# Reading a minibinder interface, mutation by mutation

Target, an SPP1 family predicted phage head-tail adaptor from Pseudoroseicyclus aestuarii, possibly just one domain: MAGGRMADRVRFQRQRVITDDYGNARGEWEALAHAWADIRETPGREAVLAGRVSSPRTATIRVRSTATMRAVTPADRLTARGRTWNILGAGQAPGNGDLIEFLCEEVTG

Starting binder, a 67-residue helical minibinder: EEELSEEEYERVYRRAESFYRRRYGLSEAGAERVLRRLAALFRSQGFSEREARQLIAEMVREFEENQ

Predicted starting complex, target first:
């Protein structure tokens, strides 16, 4: 049994480009893969000062390094914990070559 | 000194854009979008635009070393 650190289910999505009859490119998000993940969130900072920009919620999301997971790019996105996340980067987790670490920020709006 | 000239800044940005395009196969627009999001994230953490771009360059350098 995998350790309890991989307690979250994440669903990756890839955008498929569709060219309509007018030649316009549009993106449609399709399911790409699922994985168990270790998620560590940093809550967003609210704009409690007038006129300040809010910091978005971010997360470090770690999954096992499979061929499917190694193919995920920052053009993809994922859902987890009821939130949608943009992927800002992907690489080997520090000190653990068996894991991929995704740097993520929550999609707002 | 760590102050970046406009020439160095442009070089750093192009290097990061090229990395995202090569490493992940992103379009030019896709790479620019990710870089823009990264810069905005760093700026929301209190860094200046210049500092944010320098942090992006360091992050890309780390990714290149860990490929």
């Amino acid at each position: 049994m995998a350790g309890g650190r991989m307690a979250d289910r994440v669903r990756f999505q890839r955008q498929r480009v569709i060219t309509d009859d007018y030649g316009n490119a549009r993106g449609e998000w399709e399911a790409l893969a699922h994985a168990w993940a270790d998620i560590r969130e940093t809550p967003g900072r609210e704009a409690v000062l007038a006129g300040r920009v809010s910091s978005p919620r971010t997360a470090t999301i770690r999954v096992r390094s499979t061929a499917t997971m190694r193919a995920v790019t920052p053009a993809d996105r994922l859902t987890a914990r009821g939130r949608t996340w943009n992927i800002l980067g992907a690489g080997q987790a520090p000190g653990n070559g068996d894991l991929i670490e995704f740097l993520c920020e929550e999609v707002t709006g | 000194e760590e102050e970046l000239s406009e020439e160095e800044y442009e070089r750093v940005y192009r290097r990061a854009e090229s990395f995202y395009r090569r490493r992940y196969g992103l379009s030019e627009a896709g790479a620019e979008r990710v870089l823009r999001r990264l810069a905005a994230l760093f700026r929301s953490q209190g860094f200046s635009e210049r500092e944010a771009r320098q942090l992006i360059a360091e992050m890309v350098r780390e990714f290149e070393e860990n490929q």

The target site spans strands, including the stretch from Asn86 to Gln92, and nearby loops. All structures and binding outcomes here are computed, not measured. The starting binder is the initial working design and cannot be docked reliably, so its contacts are unknown.

## 1. L26W/L38F

Binder Leu26 lies in a loop and Leu38 in helix 2. Does L26W/L38F loosen the predicted hold on the target?

Result: Yes, the predicted hold is reduced. Docking stays uncertain, and neither aromatic substitution can be blamed individually.

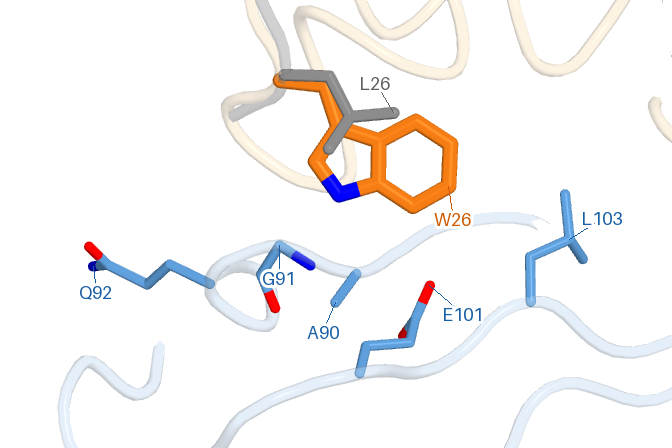
L26W near target Ala90, Gln92 and Leu103, with the old binder overlaid on the new pose (old side chain gray, new orange, target blue). Dashes in these pictures mark polar contacts in a single prediction; only those that persist from model to model count as bonds in the text.

## 2. R15E

Should R15E, a charge reversal in binder helix 1, go into affinity maturation?

Result: It is optional, as predicted binding is about the same. Glu15 finds no consistent target partner, and Arg15 stays.

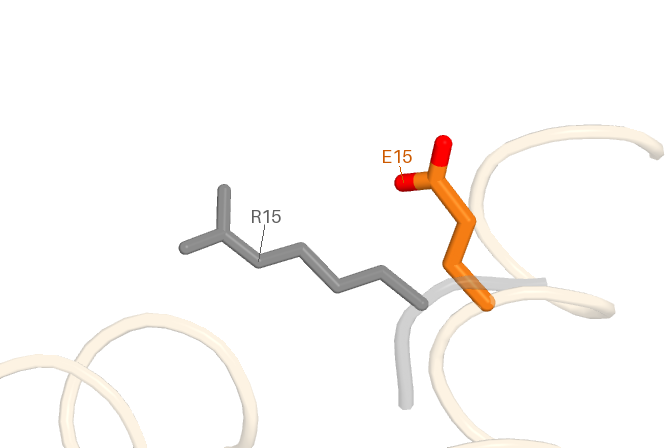
R15E, with no target residue close enough to draw.

## 3. R23P

Would one expect R23P, also in helix 1, to lower predicted binding?

Result: Yes, weaker binding is predicted. No clear binding mode emerges. Proline lacks a backbone NH and may distort the helix.

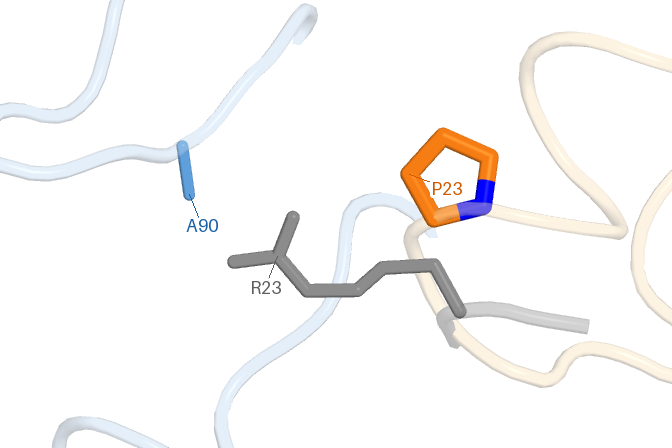
R23P near target Ala90.

## 4. L26Q

If we make the binder's loop leucine polar with L26Q, do we lose predicted affinity?

Result: Yes, predicted affinity falls. Placement remains unresolved, though the loss may reflect a need for a nonpolar side chain.

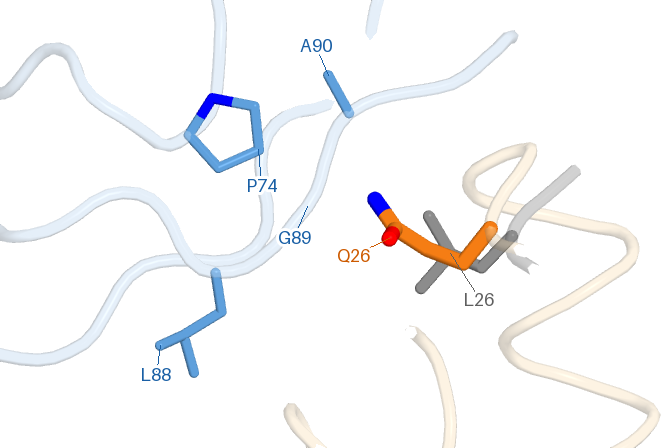
L26Q near target Pro74 and Leu88, with the old binder overlaid.

## 5. Y24E/R37H

Binder Tyr24 is in helix 1 and Arg37 in helix 2. Is Y24E/R37H a downgrade from the working design?

Result: Yes, a predicted downgrade. With two mutations and no reliable docking, the cause is unclear.

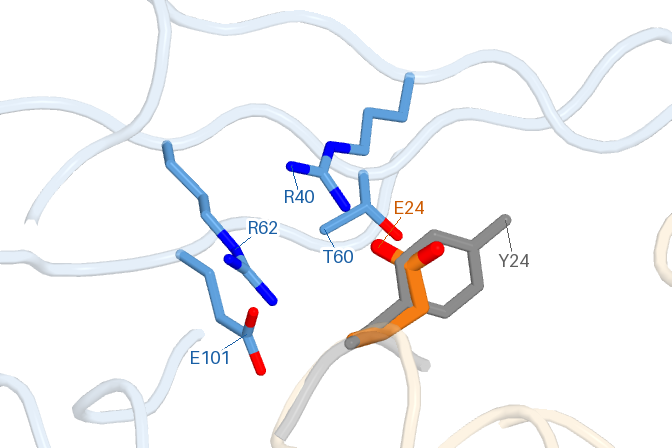
Y24E near target Arg40, Arg62 and Glu101, with the old binder overlaid.

## 6. Y24D/L38R

Is Y24D/L38R, which replaces two hydrophobic side chains with charges, predicted to make the binder stick better?

Result: No, modelled binding worsens and the mutant remains unplaced. Either charge could be costly to bury.

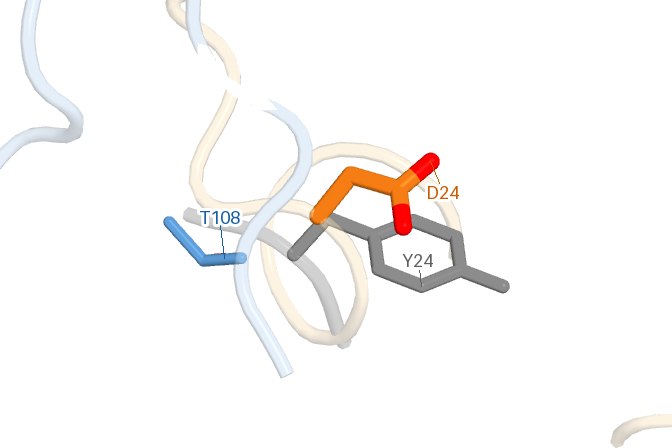
Y24D near target Thr108, with the old binder overlaid.

## 7. S44E

Does S44E, in binder helix 2, reduce the modelled hold?

Result: No, the predicted hold is essentially unaffected. Glu44 hydrogen-bonds to target Thr108 without evident benefit, so Ser44 stays.

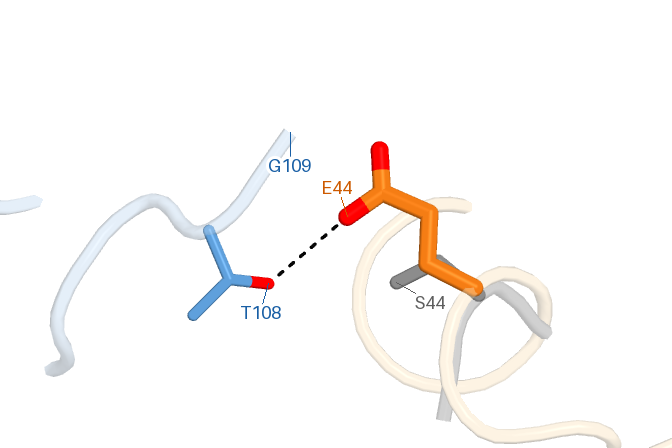
S44E near target Thr108 and Gly109, with the old binder overlaid.

## 8. L26Y

Should L26Y, placing a ring in the binder loop, advance to affinity maturation?

Result: No, it is predicted to undermine binding, and no contacts can be trusted. Together with the tryptophan and glutamine mutants, this suggests that leucine's size and nonpolar character both matter.

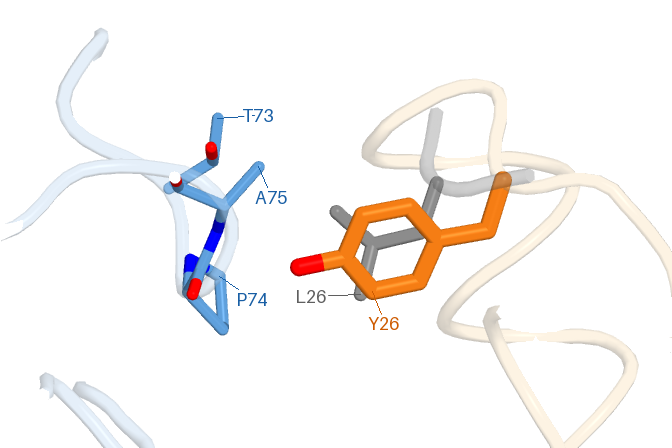
L26Y near target Thr73, Pro74 and Ala75.

## 9. R37E/L41I

R37E/L41I reverses a charge and adds beta branching in helix 2. Is it expected to bind less well?

Result: Yes, weaker binding is predicted. Docking is again uncertain, and the two effects cannot be separated. The starting sequence remains the working design.

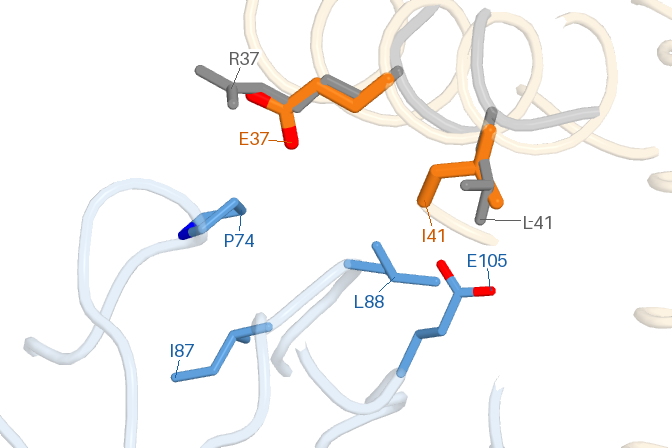
R37E/L41I near target Pro74, Leu88 and Glu105, with the old binder overlaid.

## 10. Y24F

If we remove the hydroxyl of binder Tyr24 with Y24F, do we lose predicted affinity?

Result: No, we gain predicted affinity. The complex now takes a defined form, with Phe24 against target Thr73 and Pro74. A nonpolar ring probably settles there more easily without a hydroxyl to satisfy. This mutant becomes the working design.

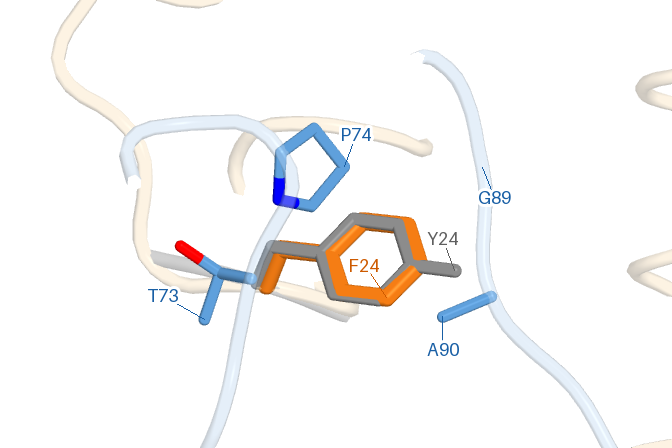
Y24F near target Thr73, Pro74 and Ala90.

## 11. V34M

Binder Val34, in helix 2, rests against target Pro74 and Leu88. Is V34M a downgrade?

Result: Yes, a large predicted downgrade. The defined binding mode disappears, perhaps because long, flexible methionine overfills a space that suits compact valine. Val34 stays.

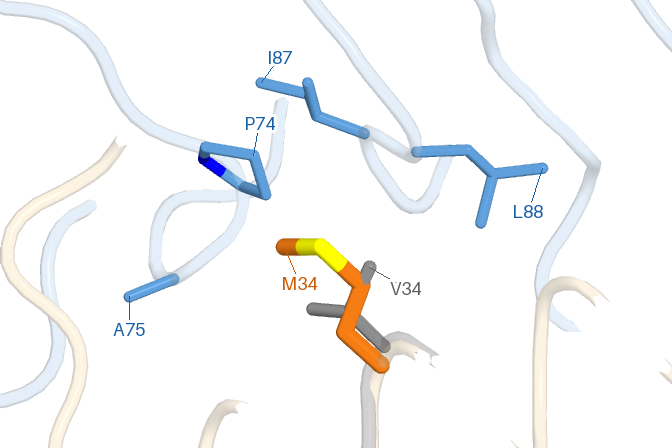
V34M near target Pro74 and Leu88, with the mutant overlaid on the earlier pose.

## 12. N66R

Binder Asn66, in helix 3, has no consistent target contact. Is N66R predicted to help the binder stick?

Result: Yes, predicted binding improves greatly. Arg66 forms a salt bridge with target Glu101 and lies against Gln92 and Pro94. It also hydrogen-bonds to the Gln92 backbone, including a link from its own backbone. Binder Phe63 gains packing on target Ala90 and Gly91. Arginine's reach and charge likely anchor this end of the helix, and N66R joins the working design.

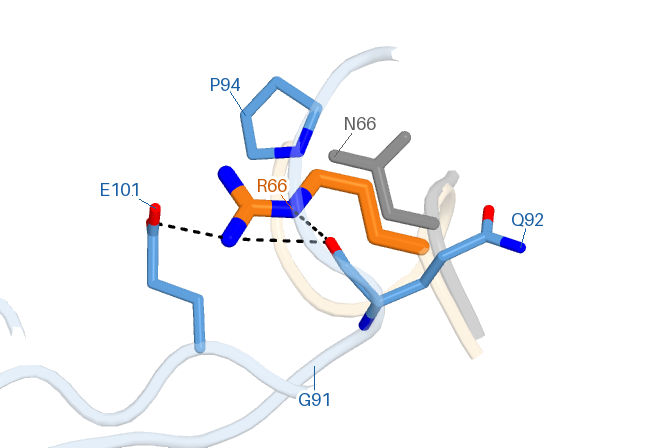
N66R near target Gln92, Pro94 and Glu101, with the old binder overlaid.

## 13. F63L/R66N

In helix 3, binder Phe63 covers target Gly89, Ala90 and Gly91, while Arg66 engages Gln92, Pro94 and Glu101. Does F63L/R66N reduce the modelled hold?

Result: Yes, the predicted hold is much reduced. Leu63 only grazes Ala90 and Gly91, and Asn66 scarcely reaches Gln92. Losing the salt bridge and hydrogen bonds is a plausible cause, although both positions change. The mutant is dropped.

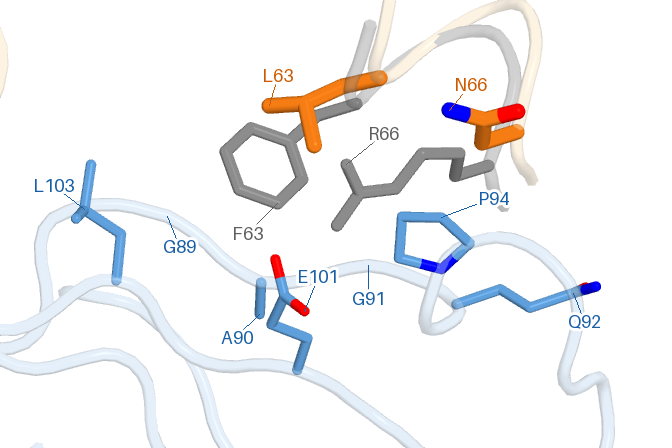
F63L/R66N near target Ala90, Gly91, Gln92 and Glu101.

## 14. G30Q/F63L

Binder Gly30, in helix 2, has no regular target partner, and Phe63 still covers target Gly89 to Gly91. Should G30Q/F63L go into affinity maturation?

Result: Yes, it is predicted to boost binding. Gln30 meets target Ala75, while Leu63 only brushes the strand. Glutamine may add packing and steady the helix, but neither mutation is tested alone. Leu63 is tolerated here, which points toward Arg66 as the costly loss in the previous mutant. Both mutations join the working design.

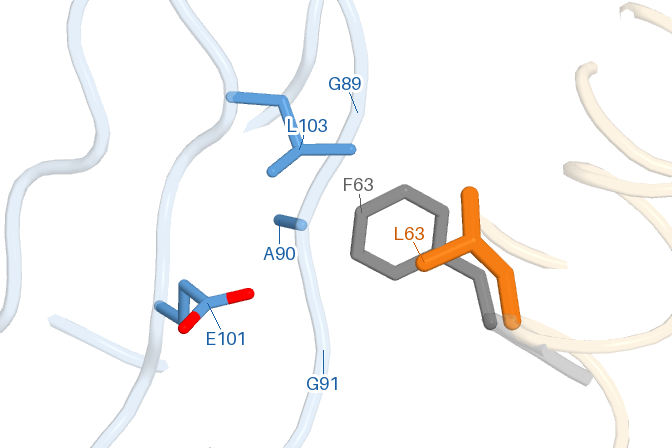
F63L near target Gly89, Ala90, Gly91 and Leu103.

## 15. Y20I

Binder Tyr20, in helix 1, stacks against target Pro74 and hydrogen-bonds to the Leu88 backbone. Would one expect Y20I to lower predicted binding?

Result: Yes, far weaker binding is predicted. The binder docks differently, with Ile20 just skimming target Leu103. Isoleucine has neither ring nor hydroxyl, which probably costs the binder an anchor. Tyr20 stays.

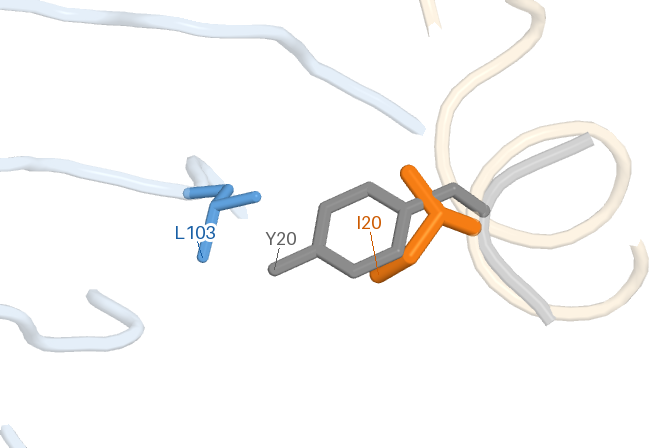
Y20I near target Leu103, with the old binder overlaid.

## 16. R36Y

Binder Arg36, in helix 2, makes no lasting target contact. If we make R36Y, do we lose predicted affinity?

Result: No, predicted affinity is roughly kept. Tyr36 does not engage the target either, suggesting that this position lies outside the interface. Arg36 is retained.

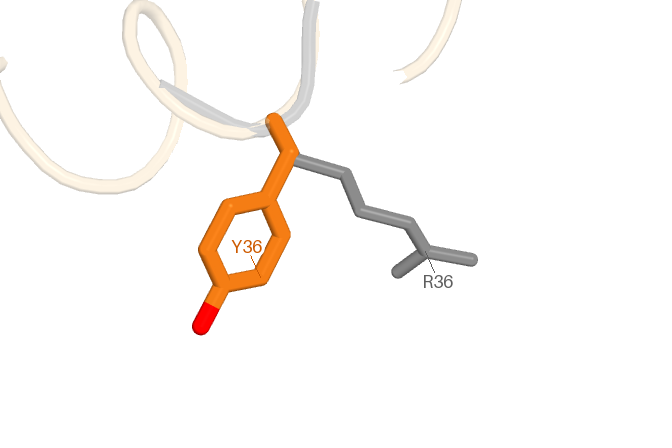
R36Y, with no target residue close enough to draw.

## 17. F24T

Binder Phe24 now sits against target Thr73, Pro74 and Ala90. Is F24T a downgrade?

Result: Yes, a steep predicted downgrade, and the mutant can no longer be placed reliably. Small, polar threonine probably cannot cover this patch. Phe24 stays.

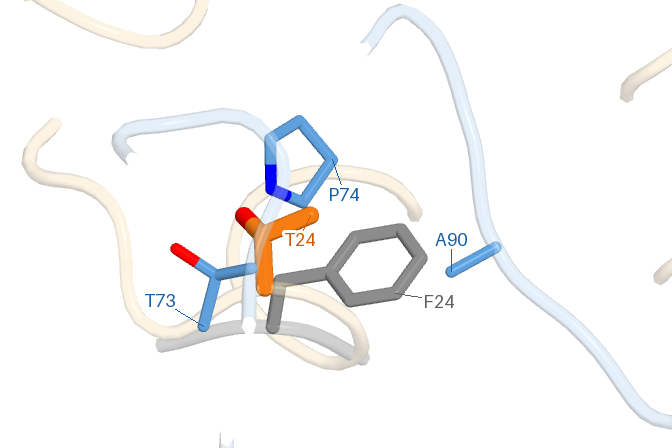
F24T near target Thr73, Pro74 and Ala90, with the mutant overlaid on the earlier pose.

## The final design

The best design carries Y24F/G30Q/F63L/N66R. It has a well-defined modelled interface and is predicted to bind far better than the start.

Final sequence: EEELSEEEYERVYRRAESFYRRRFGLSEAQAERVLRRLAALFRSQGFSEREARQLIAEMVRELEERQ

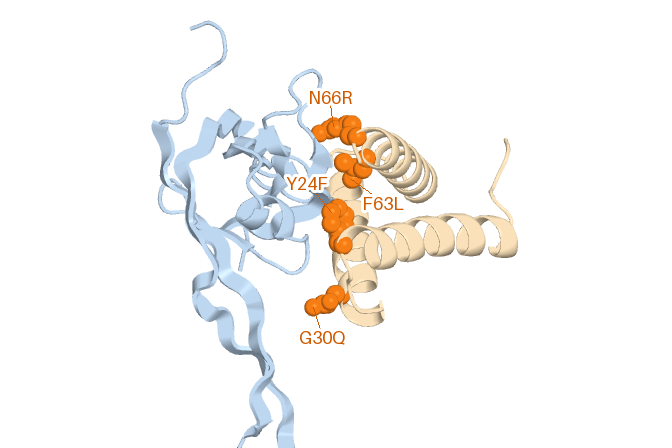
The final complex, with the target pale blue, the binder pale orange and side chains that differ from the start as orange spheres.

## What this target wants

The predictions favor close, mostly nonpolar packing around target Pro74 and Leu88. Binder position 24 does best with a plain aromatic ring, and position 34 with compact valine. Tyrosine at 20 supplies both a ring against Pro74 and a hydrogen bond to the Leu88 backbone. At the end of helix 3, the models favor long, positive Arg66, reaching target Gln92 and Glu101.

Other binder residues extend the interface, with less evidence for their individual roles. Leu26 and Gln30 meet target Ala75, while Arg37 and Leu38 lie against Leu88. Leu41 covers target Pro56 and Thr58, Ser44 meets Ser55, and Met59 touches Leu103. Position 63 accepts leucine alongside Gln30 and Arg66, and the changes tried at 15, 36 and 44 make little predicted difference.

The predictions argue against small or polar residues at 24, isoleucine at 20, methionine at 34, polar or bulky replacements at 26, proline at 23 and shortening Arg66 to asparagine.